The target was the ribonuclease P protein component from Pirellulaceae.

Target sequence: MDQRFSKTLRLKTPEQFGTIIRKGRVATDRMLVLNAMSNDLGFSRIGITIPKKAGNAVVRNRWKRLIREAFRTQKDQLPQGFDFVVRPRRGAIAEHAAIRKSLVSVAWRATGQRRGDDAKRKPESKS

Starting nanobody, numbered sequentially along its chain: QVQLQESGGGLVQAGGSLRLSCAASGNTGGIDNMGWYRQAPGKERELVASINTGGYTKYADSVKGRFTISRDNAKNTVYLQMNSLKPEDTAVYYCAAVTYEDDPDDPSTLLATLYWGQGTQVTVSS

Co-folded model of the target and the binder:
């Protein structure tokens, strides 16, 4: 075992999920509902909750897999330093490309879509 | 397994500058977030700055405007340029890297494993 790795960090308990849902900001689109709460870790974490109404075990496992993969493969496009709790929107059908696009969109909206005062800055000039 | 090698610490007068480097080696393909934390005597280890592979950064309020984190993804190396150093910046600075993996026992989350370097001392004298 590598002596220099510190610990494995994850969102796991109903208490952790509940805190993020109650105290975090929320954003929603046609695919996902995402709650976000700032953390002091310097990196982001994800927790996924799939209601039983979203489908049978096969469908729910597909949701979990697609959301995990959307997070893992798009880390470079997501807000940093937040804990996210993600669930499917009622009635949504799990679809790979739509989940990827949704996750990025709702994550930025839930965190306030600010990287400083970017809303007041012009885009890069075209000379 | 990921190994982190820091360099660039030392003694500097207040108002001075230092540049820290940290290179990752080993199984580096899963590294996303890298950053710097520090621990002053009698205090808890705290985030200083972090950067992901997409270049998004986060800074502690106490260092904003003075410290700059940057990253060379091809070399798996992160840098911390520390300008306008103050005595309260005195600490051991630790490089950190984060990987994400599936949790085989819980598909509702990802495991974030945090790897640490051994630390490098930065001392800022008045």
């Amino acid at each position: 075992m590598d002596q220099r790795f510190s610990k494995t960090l994850r969102l796991k308990t109903p208490e952790q999920f509940g805190t993020i849902i109650r105290k975090g900001r929320v954003a929603t689109d046609r695919m996902l509902v995402l709650n976000a709460m700032s953390n002091d870790l310097g990196f982001s974490r994800i927790g996924i909750t799939i209601p039983k109404k979203a489908g049978n075990a096969v469908v729910r496992n597909r949701w979990k897999r697609l959301i995990r993969e959307a997070f893992r493969t798009q880390k470079d496009q997501l807000p940093q330093g937040f804990d996210f709790v993600v669930r499917p929107r009622r009635g949504a059908i799990a679809e790979h490309a739509a989940i990827r696009k949704s996750l990025v969109s709702v994550a930025w909206r839930a965190t306030g879509q600010r990287r400083g005062d970017d809303a007041k800055r012009k885009p890069e000039s075209k000379s | 397994q990921v190994q982190l090698q820091e360099s660039g610490g030392g003694l500097v007068q207040a108002g001075g500058s230092l540049r820290l480097s940290c290179a990752a080696s080993g199984n580096t393909g899963g590294i996303d977030n890298m950053g710097w934390y520090r621990q002053a005597p009698g205090k808890e280890r705290e985030l200083v700055a972090s950067i992901n592979t997409g270049g998004y950064t986060k800074y502690a309020d106490s260092v904003k405007g003075r410290f700059t984190i940057s990253r060379d993804n091809a070399k798996n190396t992160v840098y911390l340029q520390m300008n306008s150093l103050k005595p309260e910046d005195t600490a051991v600075y630790y490089c950190a890297a984060v990987t994400y993996e599936d949790d085989p026992d819980d598909p509702s989350t990802l495991l974030a494993t945090l790897y640490w370097g051994q630390g490098t001392q930065v001392t800022v004298s008045s």

All structures and effects on binding described here were computed estimates, and none was measured.

## Variant 1: K58A and P107Y

Basically, K58A and P107Y together pushed predicted binding upward from the starting design. In CDR2, A58 gave up the lysine's hydrogen bond to the backbone of target N39. In CDR3, Y107 kept the proline's contact with target K64 and also reached N61, although its backbone no longer bonded to target R68. The broader ring may have helped, but neither mutation was tested alone. This variant became the incumbent.

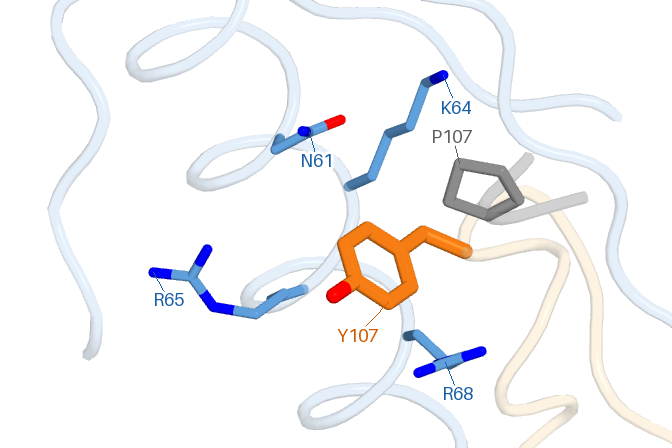
P107Y is shown with the old side chain in gray, the new one in orange, and target N61, K64, R65 and R68 in blue. The close-ups each come from a single predicted structure, whose polar contacts are dashed; some don't hold up in repeat predictions, and the text doesn't count them.

## Variant 2: L114W

For the L114W variant, the predicted strength of binding shrank sharply. The CDR3 leucine had rested against target F5 and F43, whereas with tryptophan the binder could not be placed reliably. The indole was perhaps too bulky for that space, and the incumbent was kept.

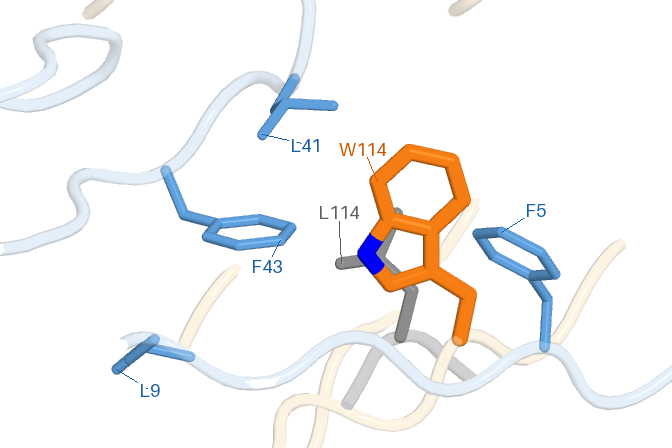
L114W is shown with target F5, L9, L41 and F43.

## Variant 3: G54Y, T109Y and L111P

With G54Y, T109Y and L111P present, the binder's modelled hold stayed about the same. In CDR2, Y54 leaned on target D76. In CDR3, Y109 lost the threonine's hydrogen bonds to the target backbone at L11 and I46 but reached K12, while P111 largely withdrew from target T8 and R10. The pose shifted, and gains may have offset losses. The incumbent remained.

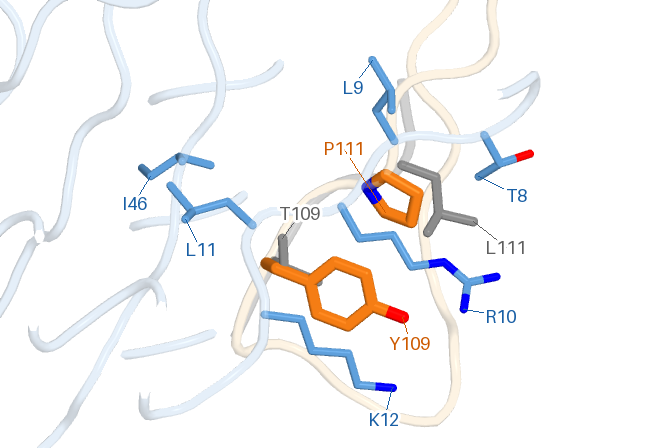
T109Y and L111P are shown with target T8 through K12 and I46.

## Variant 4: G54N

When G54N was made in this binder, predicted binding stayed put. Glycine had only grazed target D76, whereas asparagine lay against it and hydrogen-bonded to its backbone. A new polar bond often only repays the cost of displacing water, which may have happened here. The mutation was not adopted.

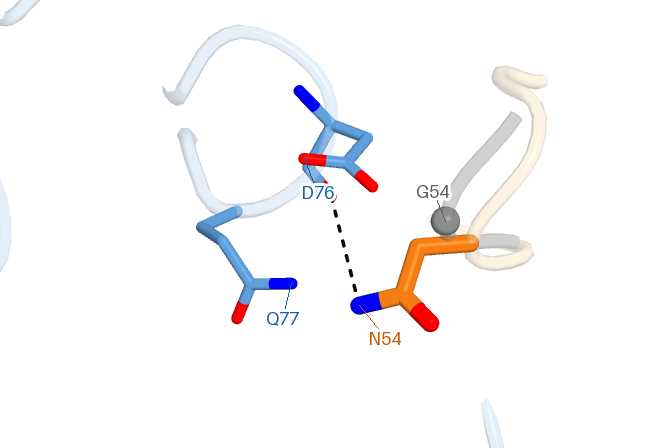
G54N is shown with target D76 and Q77.

## Variant 5: N52Y, D102N and S108I

Together, N52Y, D102N and S108I pushed predicted binding steeply downward. In the incumbent, N52 of CDR2 bonded to the backbone of target K75. In CDR3, D102 formed salt bridges with target R68 and R72, and S108 paired backbones with target I48. Lost charge or added bulk could have been responsible, but the variant's pose was too uncertain to tell. It was discarded.

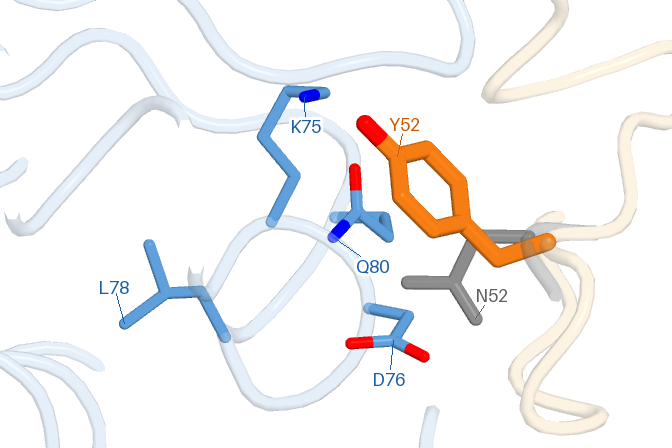
N52Y is shown with target K75, D76, L78 and Q80.

## Variant 6: L110R

For the L110R variant, computed binding strength fell far below the incumbent's. The CDR3 leucine had nestled among target I46, R68, F71 and R72, and arginine touched the same residues. The likely problem was therefore chemical: a positive charge now occupied a partly hydrophobic site flanked by target arginines. Leucine was retained.

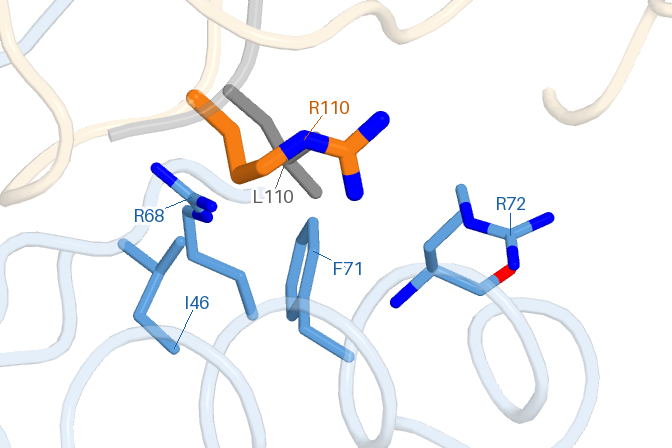
L110R is shown with target I46, R68, F71 and R72.

## Variant 7: Y100K, S108D and L111F

With Y100K, S108D and L111F in CDR3, the binder's hold was predicted to loosen greatly. Y100 had lain against target F71 and K75 and bonded to the backbone of S44. Binder S108 had paired with target I48, and L111 had covered target T8 and R10. No dependable pose emerged to explain the loss, although a lysine beside target K75 could have been repelled. The incumbent stood.

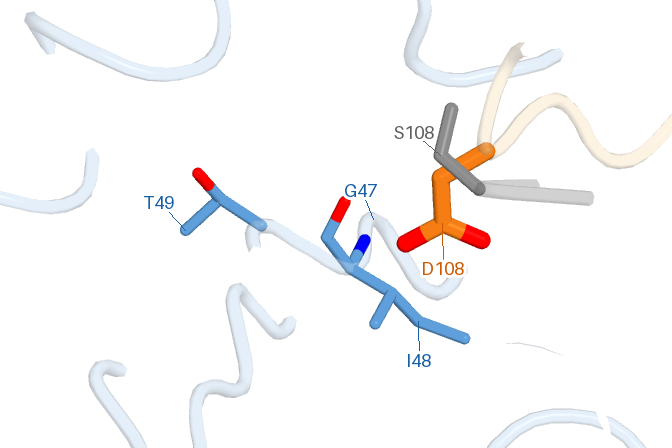
S108D is shown with target G47, I48 and T49, with the variant laid onto the earlier design's pose.

## Variant 8: G54F and Y56F

When G54F and Y56F were made in CDR2, predicted binding went down. F54 settled against target D76. Lacking the tyrosine hydroxyl, F56 lost the hydrogen bond to target R115, though it still met Q77 and W108. Because an aromatic residue at 54 had been tolerated in variant 3, the missing hydroxyl seemed the likelier cause, but it was not isolated. Neither mutation was kept.

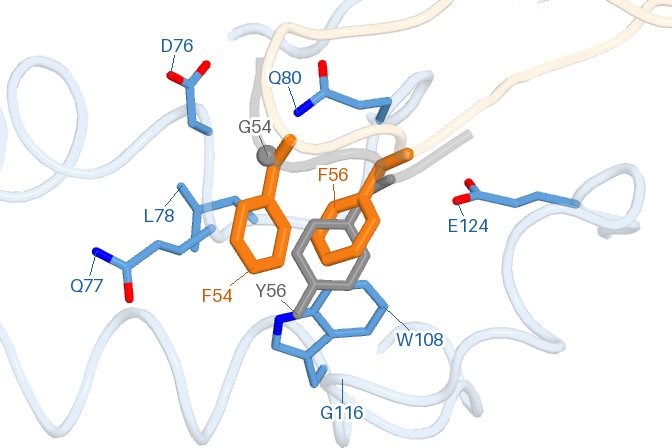
G54F and Y56F are shown with target residues including D76, Q77, L78 and W108.

## Variant 9: G54T and Y107S

Basically, G54T with Y107S pushed modelled binding downward. T54 added contact with target D76, while binder Y56 lost touch with target D76 and Q77. S107 bonded through its backbone to target R68 but gave up the tyrosine's contacts with N61 and K64. Either loop could have accounted for the decline, and the incumbent stayed.

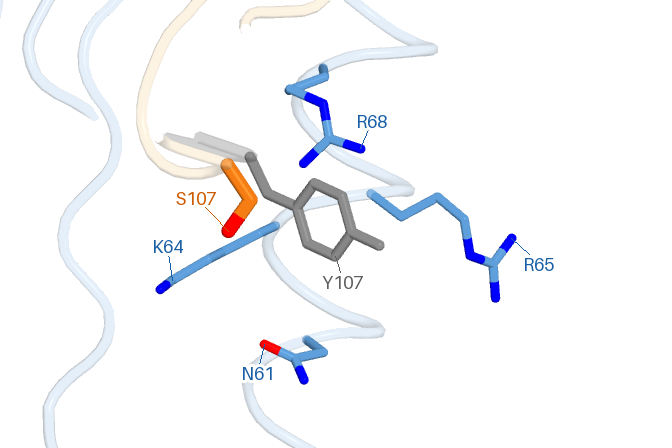
Y107S is shown with target N61, K64, R65 and R68.

## Variant 10: G55K, Y100R and S108V

For the variant with G55K, Y100R and S108V, expected binding strength shrank severely. K55 in CDR2 found no lasting partner. R100 preserved the tyrosine's contacts but placed a positive charge beside target K75. V108 touched target I48 and K64 without the serine's backbone bond to I48. Repulsion and disturbed backbone pairing were both plausible causes, and the variant was dropped.

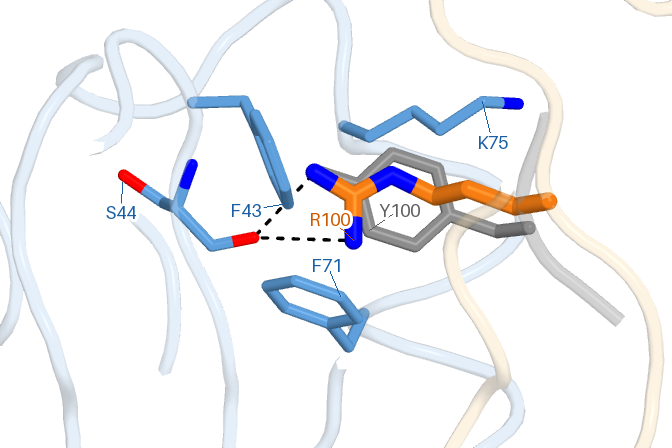
Y100R is shown with target F43, S44, F71 and K75.

## Variant 11: S50Y and A112F

Once S50Y and A112F were present, the predicted hold loosened drastically. S50 in CDR2 had bonded to the backbone of target G42, and A112 in CDR3 had paired backbones with target L9 while touching F43. Such close approaches probably left little room for aromatic rings, although the variant gave no trustworthy pose to confirm this. The incumbent was unchanged.

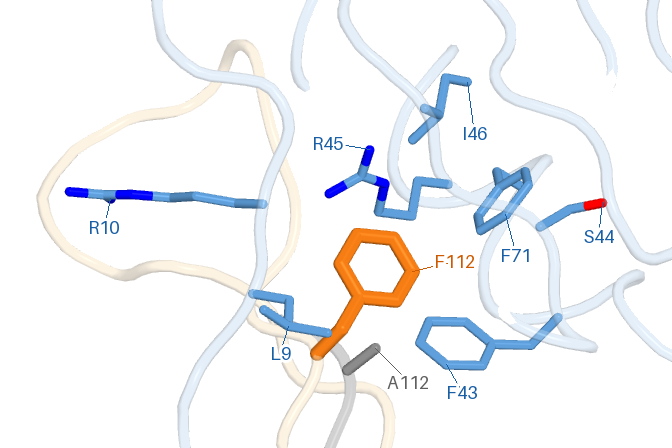
A112F is shown with target L9, R10, F43 through I46 and F71.

## Variant 12: S108L

When S108L was made alone, computed binding went down. Leucine kept the backbone bond to target I48 and added contact with K64. Nearby, however, binder D102 no longer lay against target R72, D103 lost its backbone bond to target R68, and Y107 left target N61. The larger side chain apparently unsettled the surrounding loop, so serine stayed.

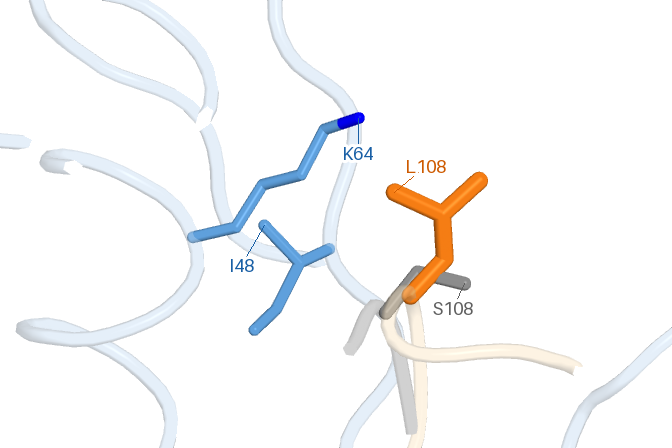
S108L is shown with target I48 and K64.

## Variant 13: L114M

L114M pushed predicted binding upward. Where leucine had touched target F5 and F43, methionine lay against L9 and F43. Its flexible, unbranched chain probably suited this hydrophobic patch better than either the branched leucine or the rigid tryptophan of variant 2. This variant became the incumbent, carrying K58A, P107Y and L114M.

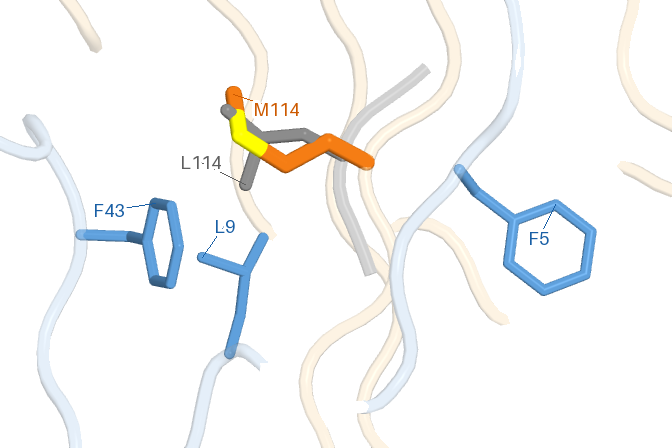
L114M is shown with target F5, L9 and F43.

## Variant 14: Y100L, Y107G and L110F

For the variant with Y100L, Y107G and L110F, the predicted strength of binding grew. F110 kept the leucine's neighbors, target I46, R68, F71 and R72, where a ring could plausibly engage both the phenylalanine and the arginines. L100 let go of target S44 and F71 but stayed against K75, gaining a backbone bond to it. G107 traded the tyrosine's broad helix contact for a backbone bond to target R68.

Elsewhere, binder D32 gained a salt bridge to target K75, while binder D102 lost its bridge to target R68. No single mutation could be credited, and all three entered the incumbent.

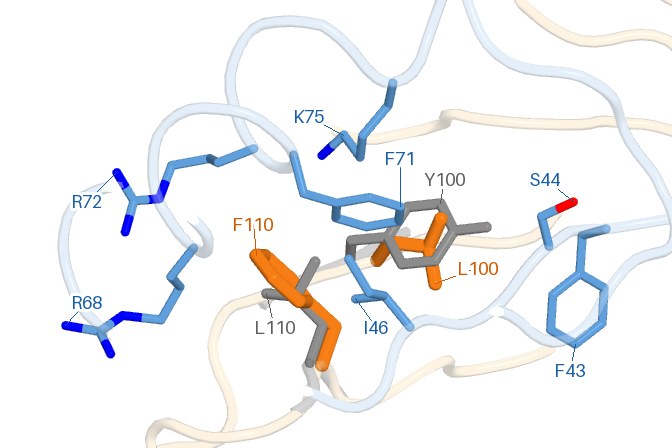
L110F and Y100L are shown with target F43, S44, I46, R68, F71, R72 and K75.

## Variant 15: A112L

With A112L present, the binder's modelled hold loosened. Leucine preserved the backbone bond to target L9 and the contact with F43, but its side chain met R45 instead of L9. Binder D32 and L100 also lost interactions with target K75. As suspected for A112F, extra bulk may have displaced the loop. Alanine was retained.

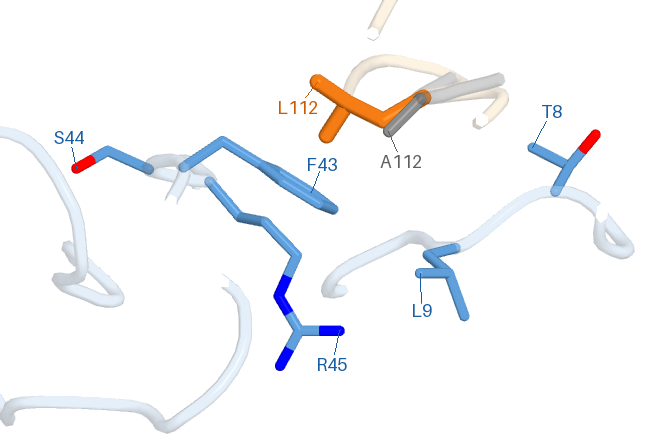
A112L is shown with target T8, L9, F43, S44 and R45.

## Variant 16: G54K and T109V

When G54K and T109V were made, predicted binding went down sharply. K54 lay against target D76 without forming a salt bridge. Valine resembles threonine but lacks its hydroxyl, and V109 lost the bonds to the target backbone at L11 and I46, along with contact with R10. This may have been costly, although variant 3 had tolerated losing those bonds, perhaps through its new contacts and shifted pose. An effect of K54 could not be excluded, and the incumbent stood.

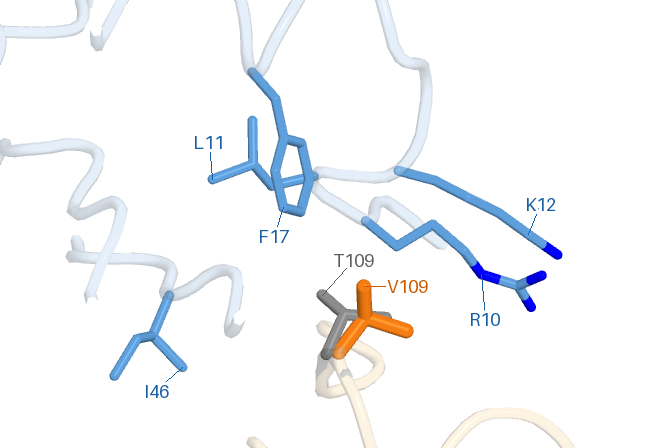
T109V is shown with target R10, L11, K12, F17 and I46.

## What the predictions favored

The best design was variant 14, which differed from the start by K58A, Y100L, P107G, L110F and L114M. It was predicted to bind far better than the starting nanobody, and its interface was modelled with confidence.

Final sequence: QVQLQESGGGLVQAGGSLRLSCAASGNTGGIDNMGWYRQAPGKERELVASINTGGYTAYADSVKGRFTISRDNAKNTVYLQMNSLKPEDTAVYYCAAVTLEDDPDDGSTFLATMYWGQGTQVTVSS

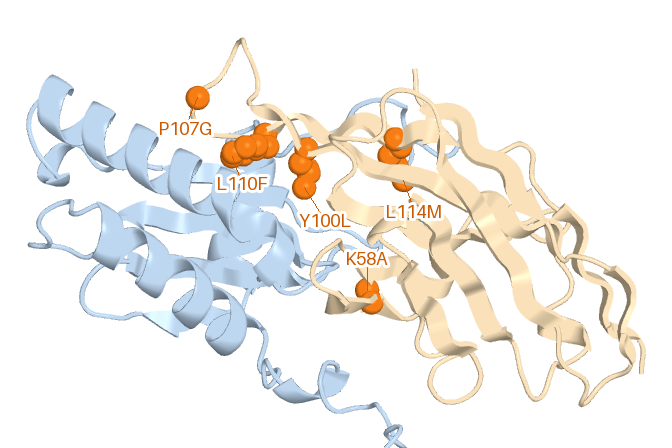
The final complex is shown with the target in pale blue, the binder in pale orange, and side chains that differ from the start as orange spheres.

The predictions favored a CDR3 lying close along the target's backbone, with small residues at 108 and 112 pairing with target I48 and L9, and binder T109 bonding to target L11 and I46. They favored hydrophobic side chains nearby: methionine at 114 against target F43 and, as a set with glycine at 107, phenylalanine at 110 beside target F71 and leucine at 100 against target K75. Binder aspartates at 32, 102 and 103 complemented target K75, R72 and R10, respectively.

Outside CDR3, the polar side chains of binder N33, Y37 and S50 held the target backbone at L41 and G42, while tyrosine at 56 offered a ring to target W108 and a hydroxyl to R115. Enlarging position 54 brought no evident benefit. The predictions argued against positive charge at 110, tryptophan at 114 and added bulk at 108 or 112. Less certainly, because the mutations came in groups, they disfavored positive charge at 100, large rings at 50 and 52, and removal of the hydroxyl at 56 or 109.